# Side-chain requirements of a minibinder against a Globicatella thioredoxin

A protein surface that mixes exposed charges with small nonpolar patches poses a double problem: a binder must cover the nonpolar groups while compensating the polar ones for the water they lose. The site considered here, on the thiol reductase thioredoxin from Globicatella, is of this kind, with arginines and acidic residues lying among aromatic rings and prolines.

Target sequence: MNEIETYLEQIKVFEEISPVKGIELLEQEGTIIYIGRKTCPYCRRFVNKLNKVAQEHQYKIYLIDSESEEYDFKDIQSFREQFNIPTVPGFLVKQASGVAVRCDSSMTEKEIVQMIEEK

Starting minibinder, 91 residues: SSEEDETLGMRIMQSVKDVIIPDPNSPEFKELMSPRGKEIVRRKFEELLPLVRYYRRLGYSREEIKRIISREAEAFFRALKRRLREIVRRR

Computed backbone of the complex, before any changes:
Amino acid sequence: MNEIETYLEQIKVFEEISPVKGIELLEQEGTIIYIGRKTCPYCRRFVNKLNKVAQEHQYKIYLIDSESEEYDFKDIQSFREQFNIPTVPGFLVKQASGVAVRCDSSMTEKEIVQMIEEK
Amino acid sequence: SSEEDETLGMRIMQSVKDVIIPDPNSPEFKELMSPRGKEIVRRKFEELLPLVRYYRRLGYSREEIKRIISREAEAFFRALKRRLREIVRRR
Repeated sequence: MNEIETYLEQIKVFEEISPVKGIELLEQEGTIIYIGRKTCPYCRRFVNKLNKVAQEHQYKIYLIDSESEEYDFKDIQSFREQFNIPTVPGFLVKQASGVAVRCDSSMTEKEIVQMIEEK
Repeated sequence: SSEEDETLGMRIMQSVKDVIIPDPNSPEFKELMSPRGKEIVRRKFEELLPLVRYYRRLGYSREEIKRIISREAEAFFRALKRRLREIVRRR
């Protein structure tokens, strides 16, 4: 299976949502969103780790496809601007203190879990 | 429409940038986000937008335009990456 086919298999455990829905969901404590695209090697490396974490911990993770043509591109841009996502992959968790955001494909599985579990 | 051409051009530029200069911790990424880096990108977008419109008027498909303009954007961002690394290295 090539790298893109692997990515497409790995994201099946996530629920794809629109950027507008993502903004709504990020008002709820515990919401987890990944934003990225299949054609980005850094996104593919990140998703490999995120898939393992999601399955191991049974986290509900939402996906925004940053290159999807199903959404108005302005809505993708607005989401990225609102949450300061200057590059992909973007990883967002609604913590008690607010929305935590990291754009760092080098996050380890442990760091991903820590970000999700932080109060 | 004119709005659709702008959207396609912006989408291409963002997609290519995200692939070629992806690492927010890199010095070239930090320089890209500076006012100078942003201005260089803005000027390139202004150069590419008329090409998107030109090919659309000639009847090229969306996919053909995406392919052509993506090649130009890729060359631009690879050259810009090298330039930004050189600027940072000289500091």

Every structure and every judgment of binding below comes from computation, not from experiment.

In the starting model, the binder's first helix places Thr7 and Arg11 against target Phe73, while its Asp18 forms a salt bridge with target Arg80. The following loop and Phe29 of the second helix cover target Pro86 and Thr87, and Arg62 of the fourth helix pairs with target Glu69. Each design is made from, and compared with, the best one so far, called the parent.

## p.Val19Glu

The substitution p.Val19Glu, in the first helix, is disfavored by the calculation. Binder Val19 lightly brushes target Arg37 and the stretch from Thr39 to Tyr42, whereas the glutamate design has no reliable placement. A carboxylate may be costly to desolvate beside the rings of target Pro41 and Tyr42. The starting design remains the parent.

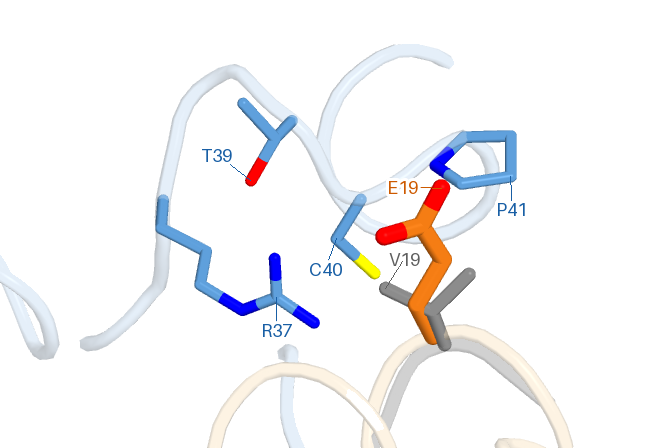
The p.Val19Glu site, with the old side chain in gray, the new one in orange, and target Arg37, Thr39, Cys40 and Pro41 in blue. The close-ups each come from a single predicted structure, whose polar contacts are dashed; the text counts only contacts that most of the models share.

## p.Ile21Ser

With p.Ile21Ser, in the loop after the first helix, the modelled interface improves. Isoleucine grazes target Thr87, and serine makes equally marginal contact with target Tyr42. Elsewhere, binder Ser15 and Asn25 gain hydrogen bonds to target Arg37 and Asp104, respectively. Binder Gln14 loses its hydrogen bond to target Arg80, and binder Lys17 loses both its bond to the target Pro86 backbone and its unfavorable proximity to Arg80. The small polar residue therefore seems to act indirectly, by letting its neighbors settle differently. This design becomes the parent.

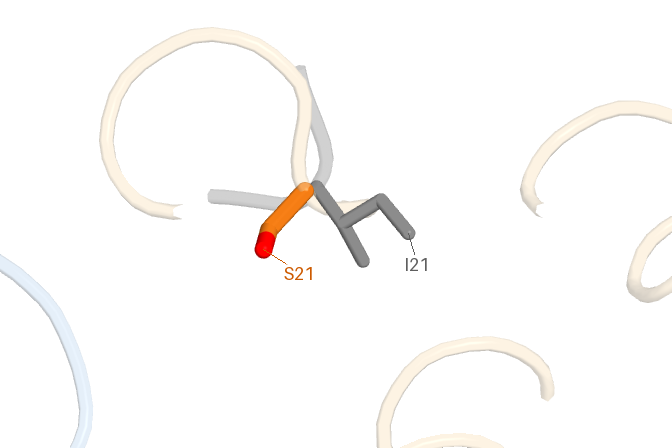
The p.Ile21Ser site, with no target residue near enough to be drawn.

## p.Asp18Glu/p.Arg36Glu

The design p.Asp18Glu/p.Arg36Glu greatly outperforms its parent in silico. In the first helix, Asp18 pairs with target Arg80 and rests against Val88. Glu18, longer by a methylene group, keeps these contacts and adds a salt bridge to target Arg37 and packing against Thr87. Binder position 36, in the third helix, has no persistent target contact as either residue. The contacts point to Glu18, although this design alone cannot separate the substitutions. Both are carried forward.

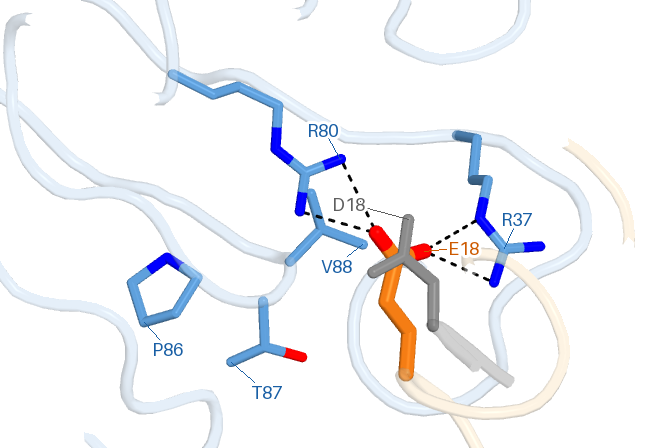
The p.Asp18Glu substitution among target Arg37, Arg80, Pro86, Thr87 and Val88.

## p.Glu18Asp

The reversion p.Glu18Asp is far inferior by the score. Aspartate still reaches target Arg80 and Val88 but gives up Arg37 and Thr87. Because binder Glu36 stays in place, this comparison isolates position 18. The charge is identical, so the advantage of glutamate probably lies in its reach. The parent keeps Glu18.

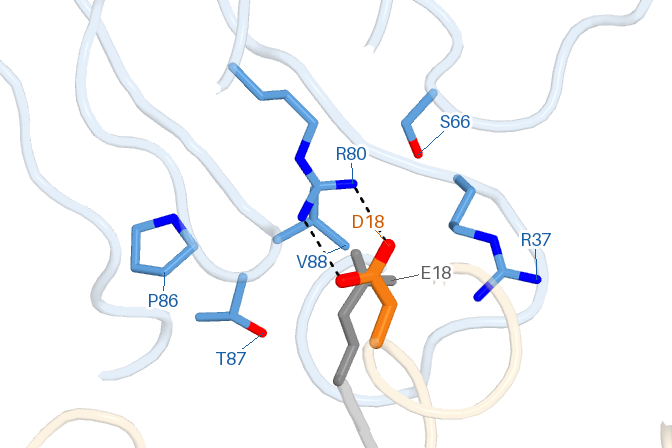
The p.Glu18Asp substitution, with target residues including Arg37, Arg80, Thr87 and Val88.

## p.Arg11Gln

In the first helix, p.Arg11Gln is predicted to be severely damaging. The parent's Arg11 lies against target Phe73, and with glutamine no dependable binding mode emerges. Glutamine is polar but shorter and uncharged, which suggests that the length or the positive guanidinium group of arginine matters beside this aromatic ring.

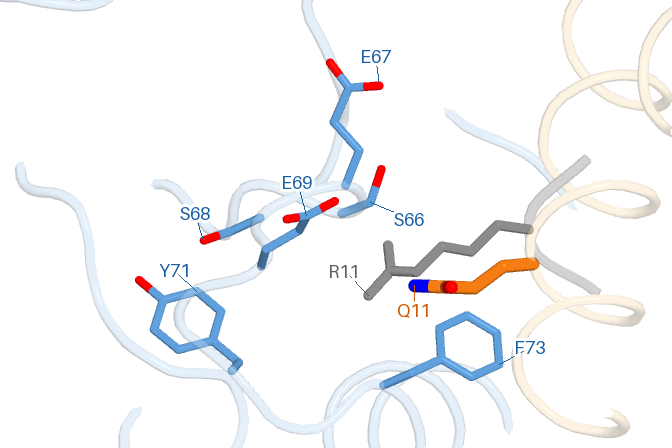
The p.Arg11Gln substitution beside target Ser66 to Glu69, Tyr71 and Phe73.

## p.Arg11Leu/p.Val19Ile

The modelled interface deteriorates sharply with p.Arg11Leu/p.Val19Ile. In the parent, Arg11 contacts target Phe73 and the backbone of Val19 hydrogen-bonds to target Tyr42; the new design cannot be placed with confidence. Leucine removes a charge and isoleucine adds bulk close to the target, and either or both could be responsible.

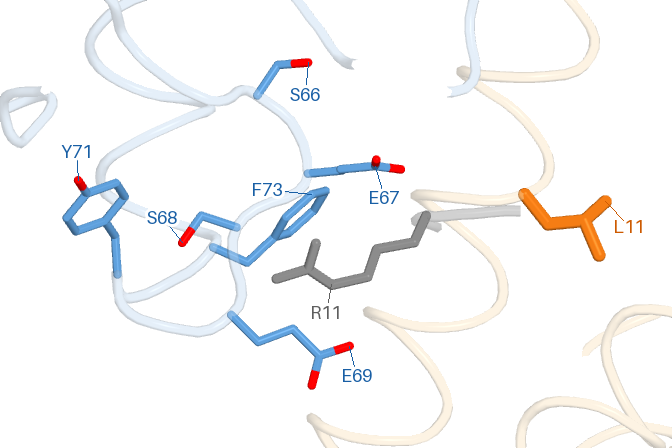
The p.Arg11Leu substitution, laid onto the parent's pose, near target Ser66 to Glu69, Tyr71 and Phe73.

## p.Pro24Ala

The loop substitution p.Pro24Ala underperforms in silico. Binder Pro24 rests on target Cys103 in the parent, while alanine only skims Cys103 and Thr87. The backbone hydrogen bond to target Tyr42 passes from binder Val19 to Ser21, and binder Glu18 no longer packs against target Thr87. The proline ring plausibly supplies both contact surface and a restraint on the loop, and it is retained.

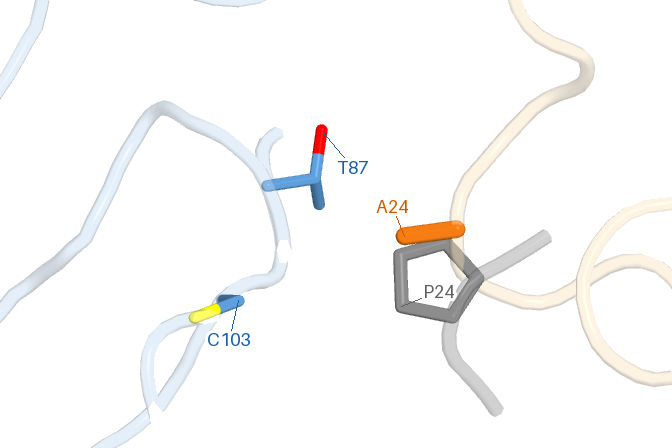
The p.Pro24Ala substitution next to target Thr87 and Cys103.

## p.Met10Arg/p.Phe29Ser

The calculation disfavors p.Met10Arg/p.Phe29Ser. Arg10, in the first helix, lies against target Phe73 as methionine does, but Ser29 abandons the phenylalanine's contact with target Pro86 and Thr87. Binder Gln14 gains a hydrogen bond to the target Pro86 backbone and binder Pro22 meets target Tyr42, while binder Asn25 releases target Asp104. Loss of the aromatic cover is a likely cause, though neither substitution is tested alone.

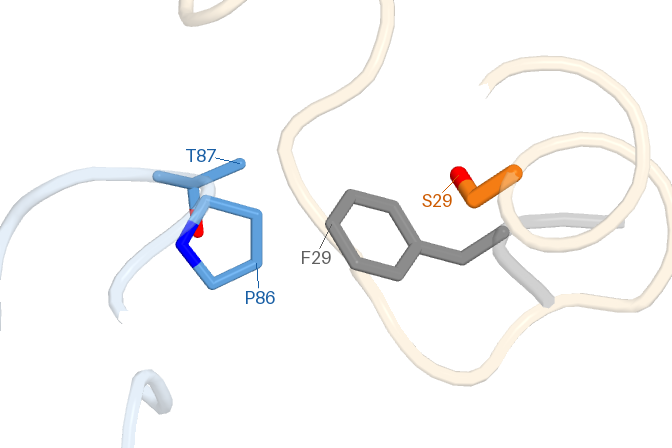
The p.Phe29Ser substitution opposite target Pro86 and Thr87.

## p.Ser15Ala

The design p.Ser15Ala is markedly inferior by the score. Ser15, in the first helix, hydrogen-bonds to target Arg37 through both backbone and side chain. Alanine holds no lasting contact, and the binder shifts on the target. Since even the backbone bond disappears, a polar side chain here may help to position this part of the helix against Arg37.

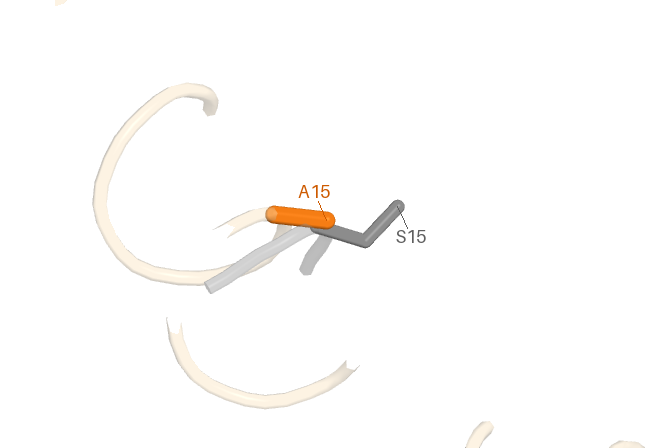
The p.Ser15Ala site, with the parent laid onto the new pose and no target residue near enough to be drawn.

## p.Met33Phe/p.Arg62Trp

Together, p.Met33Phe/p.Arg62Trp are predicted to be highly damaging. The parent's Met33, in the second helix, touches target Pro86, and its Arg62 forms a salt bridge with target Glu69. The aromatic replacements yield no trustworthy complex. Tryptophan cannot preserve the ion pair, and phenylalanine may fit less readily than flexible methionine, but their separate effects are unresolved.

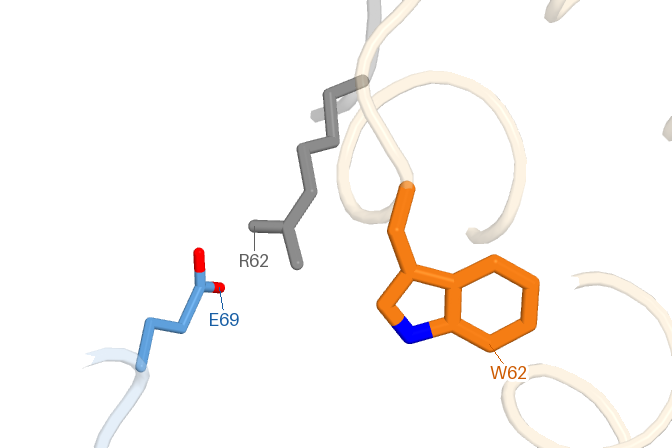
The p.Arg62Trp substitution, laid onto the parent's pose, with target Glu69.

## p.Arg11Thr

The substitution p.Arg11Thr underperforms by a wide margin in silico. Where arginine lies against target Phe73, threonine leaves the binder's position uncertain. This short, β-branched residue probably cannot span the same distance, and it is also less suited to a helix.

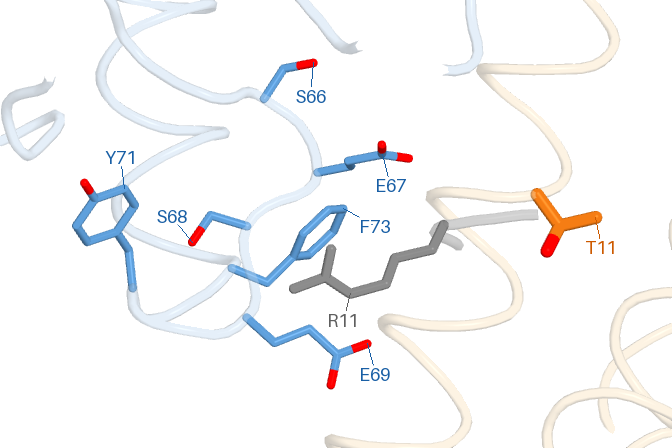
The p.Arg11Thr substitution, superposed on the parent's pose, with target Ser66 to Glu69, Tyr71 and Phe73.

## p.Gln14Arg/p.Phe29Trp

With p.Gln14Arg/p.Phe29Trp, the modelled interface deteriorates greatly. In the parent, Gln14 of the first helix hydrogen-bonds to target Gln77, and Phe29 covers target Pro86 and Thr87. No convincing arrangement is found after the change. Arg14 would bring positive charge near target Arg80, and tryptophan might overfill the space at position 29; either could explain the result.

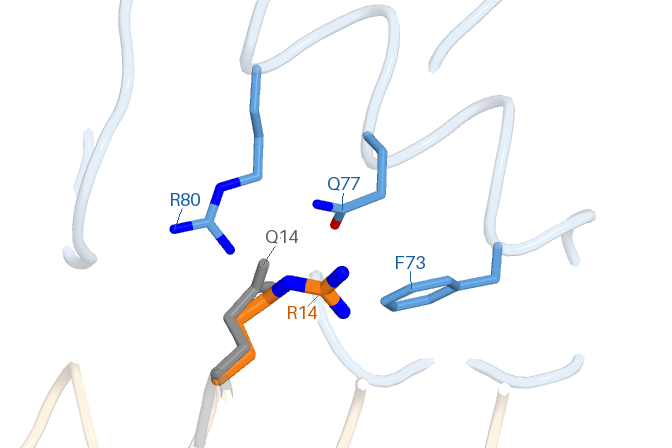
The p.Gln14Arg substitution, laid onto the parent's pose, with target Phe73, Gln77 and Arg80.

## p.Arg11Phe

The design p.Arg11Phe is strongly disfavored by the calculation. Phenylalanine could in principle replace arginine against target Phe73, yet it gives no well-defined complex. Taken with the other replacements at this position, this suggests that neither neutral polarity nor nonpolar surface suffices. Arginine may suit the site because it offers a long cation to both the ring and the nearby acidic target residues Glu67 and Glu69, although it forms no modelled salt bridge with them.

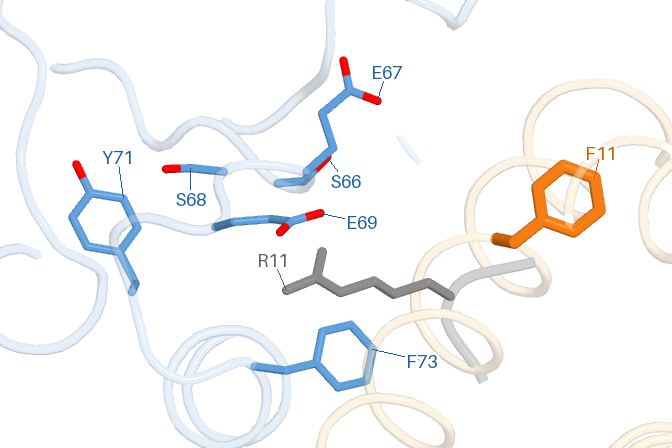
The p.Arg11Phe substitution, overlaid on the parent's pose, with target Ser66 to Glu69, Tyr71 and Phe73.

## p.Ser15Glu

The substitution p.Ser15Glu is predicted to be advantageous. Glutamate preserves the backbone hydrogen bond to target Arg37 and exchanges the serine hydroxyl's bond for packing against that residue. It also approaches the like charge of target Glu67, a cost that is apparently outweighed. Serine and glutamate both engage Arg37 while alanine does not, so that engagement may matter more than the hydroxyl itself. This design becomes the parent.

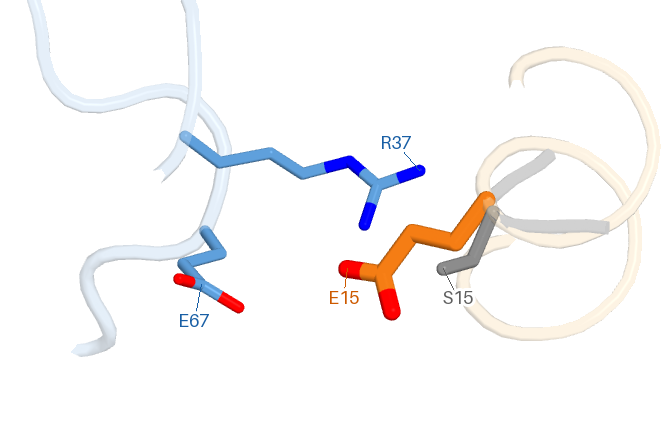
The p.Ser15Glu substitution with target Arg37 and Glu67.

## p.Glu18Trp

Against the new parent, p.Glu18Trp is far inferior by the score. Binder Glu18 bridges target Arg37 and Arg80 while lying along Thr87 and Val88, and the tryptophan design finds no credible placement. A bulky neutral indole cannot form these salt bridges, which supports the inference that this position needs negative charge as well as reach.

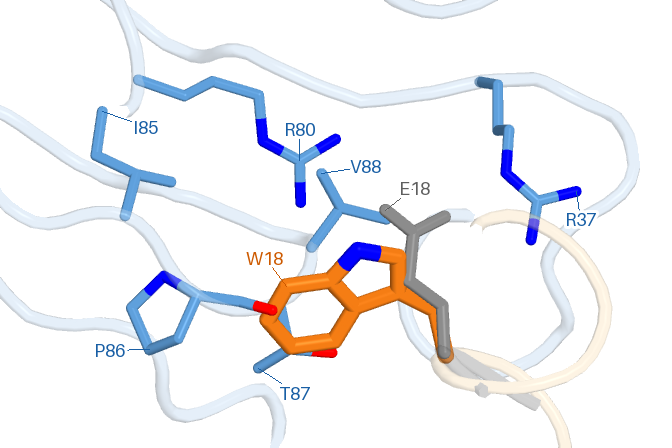
The p.Glu18Trp substitution, laid onto the parent's pose, with target Arg37, Arg80 and Ile85 to Val88.

## p.Arg82Glu

The charge reversal p.Arg82Glu is predicted to be tolerated, with essentially no change. Neither residue at this position in the binder's fourth helix has sustained contact with the target, which probably explains the indifference. The parent is kept.

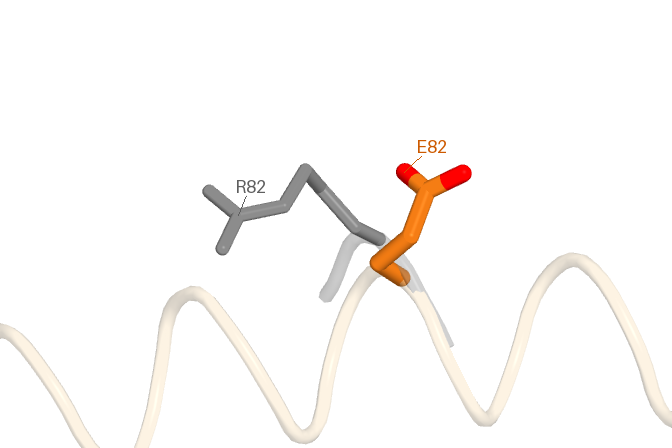
The p.Arg82Glu site, with no target residue close enough to appear.

## p.Gly9Ala

The design p.Gly9Ala is about level with the parent by the score. Position 9 belongs to the first helix, but neither glycine nor alanine engages the target consistently. The greater helix propensity of alanine brings no evident benefit to the modelled interface, and the substitution is not carried forward.

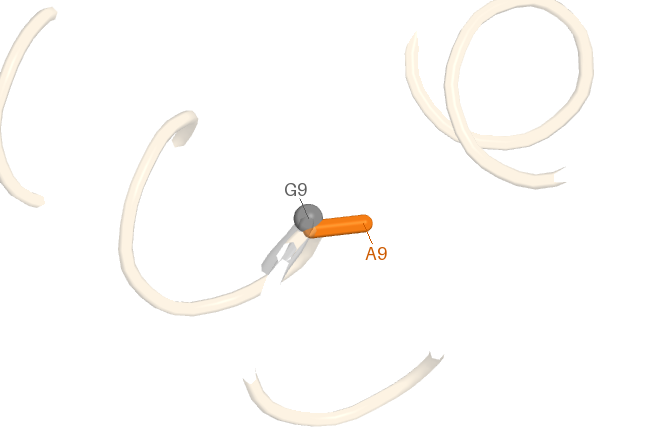
The p.Gly9Ala site, with no target residue within drawing distance.

## p.Met10Tyr/p.Val19Tyr

The pair p.Met10Tyr/p.Val19Tyr heavily underperforms in silico. Binder Tyr10 keeps the methionine's contact with target Phe73 and extends to Gln77. Binder Tyr19 leans on target Pro41 but lacks the valine's backbone hydrogen bond to target Tyr42, and binder Gln14 loses its packing against target Arg80. The larger rings may displace the helix from its better contacts, although the effect cannot be assigned to either alone.

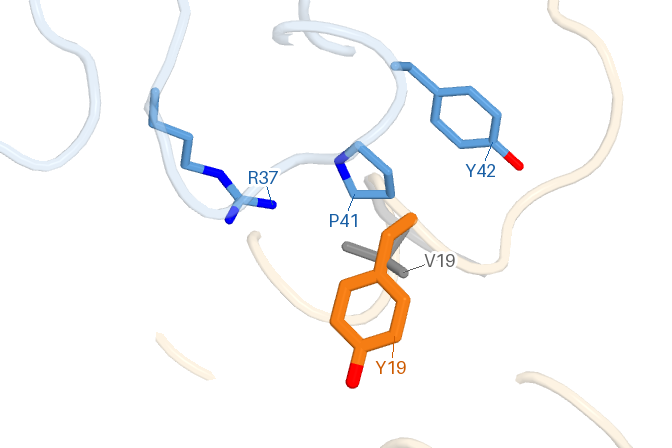
The p.Val19Tyr substitution beside target Arg37, Pro41 and Tyr42.

## The final design and the preferences of the site

The best design overall is p.Ser15Glu/p.Asp18Glu/p.Ile21Ser/p.Arg36Glu. It is far superior to the starting design by the score, and its interface is predicted with confidence.

Final sequence: SSEEDETLGMRIMQEVKEVISPDPNSPEFKELMSPEGKEIVRRKFEELLPLVRYYRRLGYSREEIKRIISREAEAFFRALKRRLREIVRRR

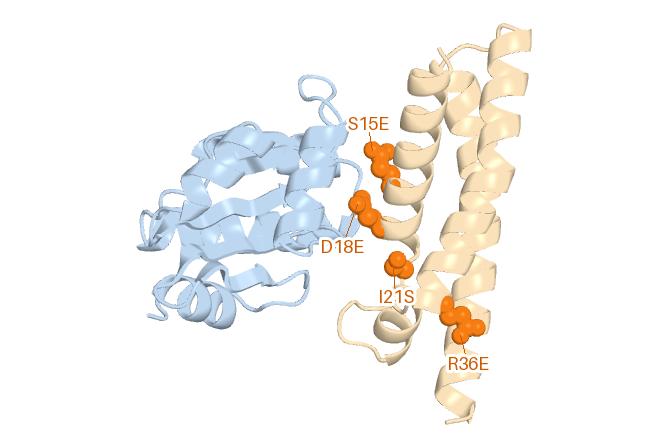
The whole final complex, with the target in pale blue, the binder in pale orange, and side chains that differ from the start as orange spheres.

The predictions favor a first helix that presents acidic residues to the target's arginines. The clearest preference is for glutamate at binder position 18, long enough to pair with both target Arg37 and Arg80. Position 15 favors a side chain that engages Arg37, with glutamate ahead of serine. Binder Thr7, Met10 and Arg11 gather around target Phe73, and arginine is preferred at position 11 over every alternative tried.

Around this core, the favored model keeps a compact Val19 with its backbone bonded to target Tyr42, followed by a loop containing a small Ser21, a rigid Pro24 and an Asn25 that hydrogen-bonds to target Asp104. Nonpolar binder Phe29 and Met33 cover the region of target Pro86, and binder Arg62 pairs with target Glu69, although these three positions are probed only through paired substitutions. Binder Glu36 has no demonstrated contribution, and positions 9 and 82 tolerate the changes tried.

The calculations argue against shortening Glu18 or making it aromatic, replacing Arg11, placing alanine at position 15 or 24, and introducing a carboxylate at position 19. Every design that introduces a new aromatic side chain at the interface is also strongly disfavored, so predicted binding at this site appears to benefit more from well-placed charge and adequate reach than from added bulk.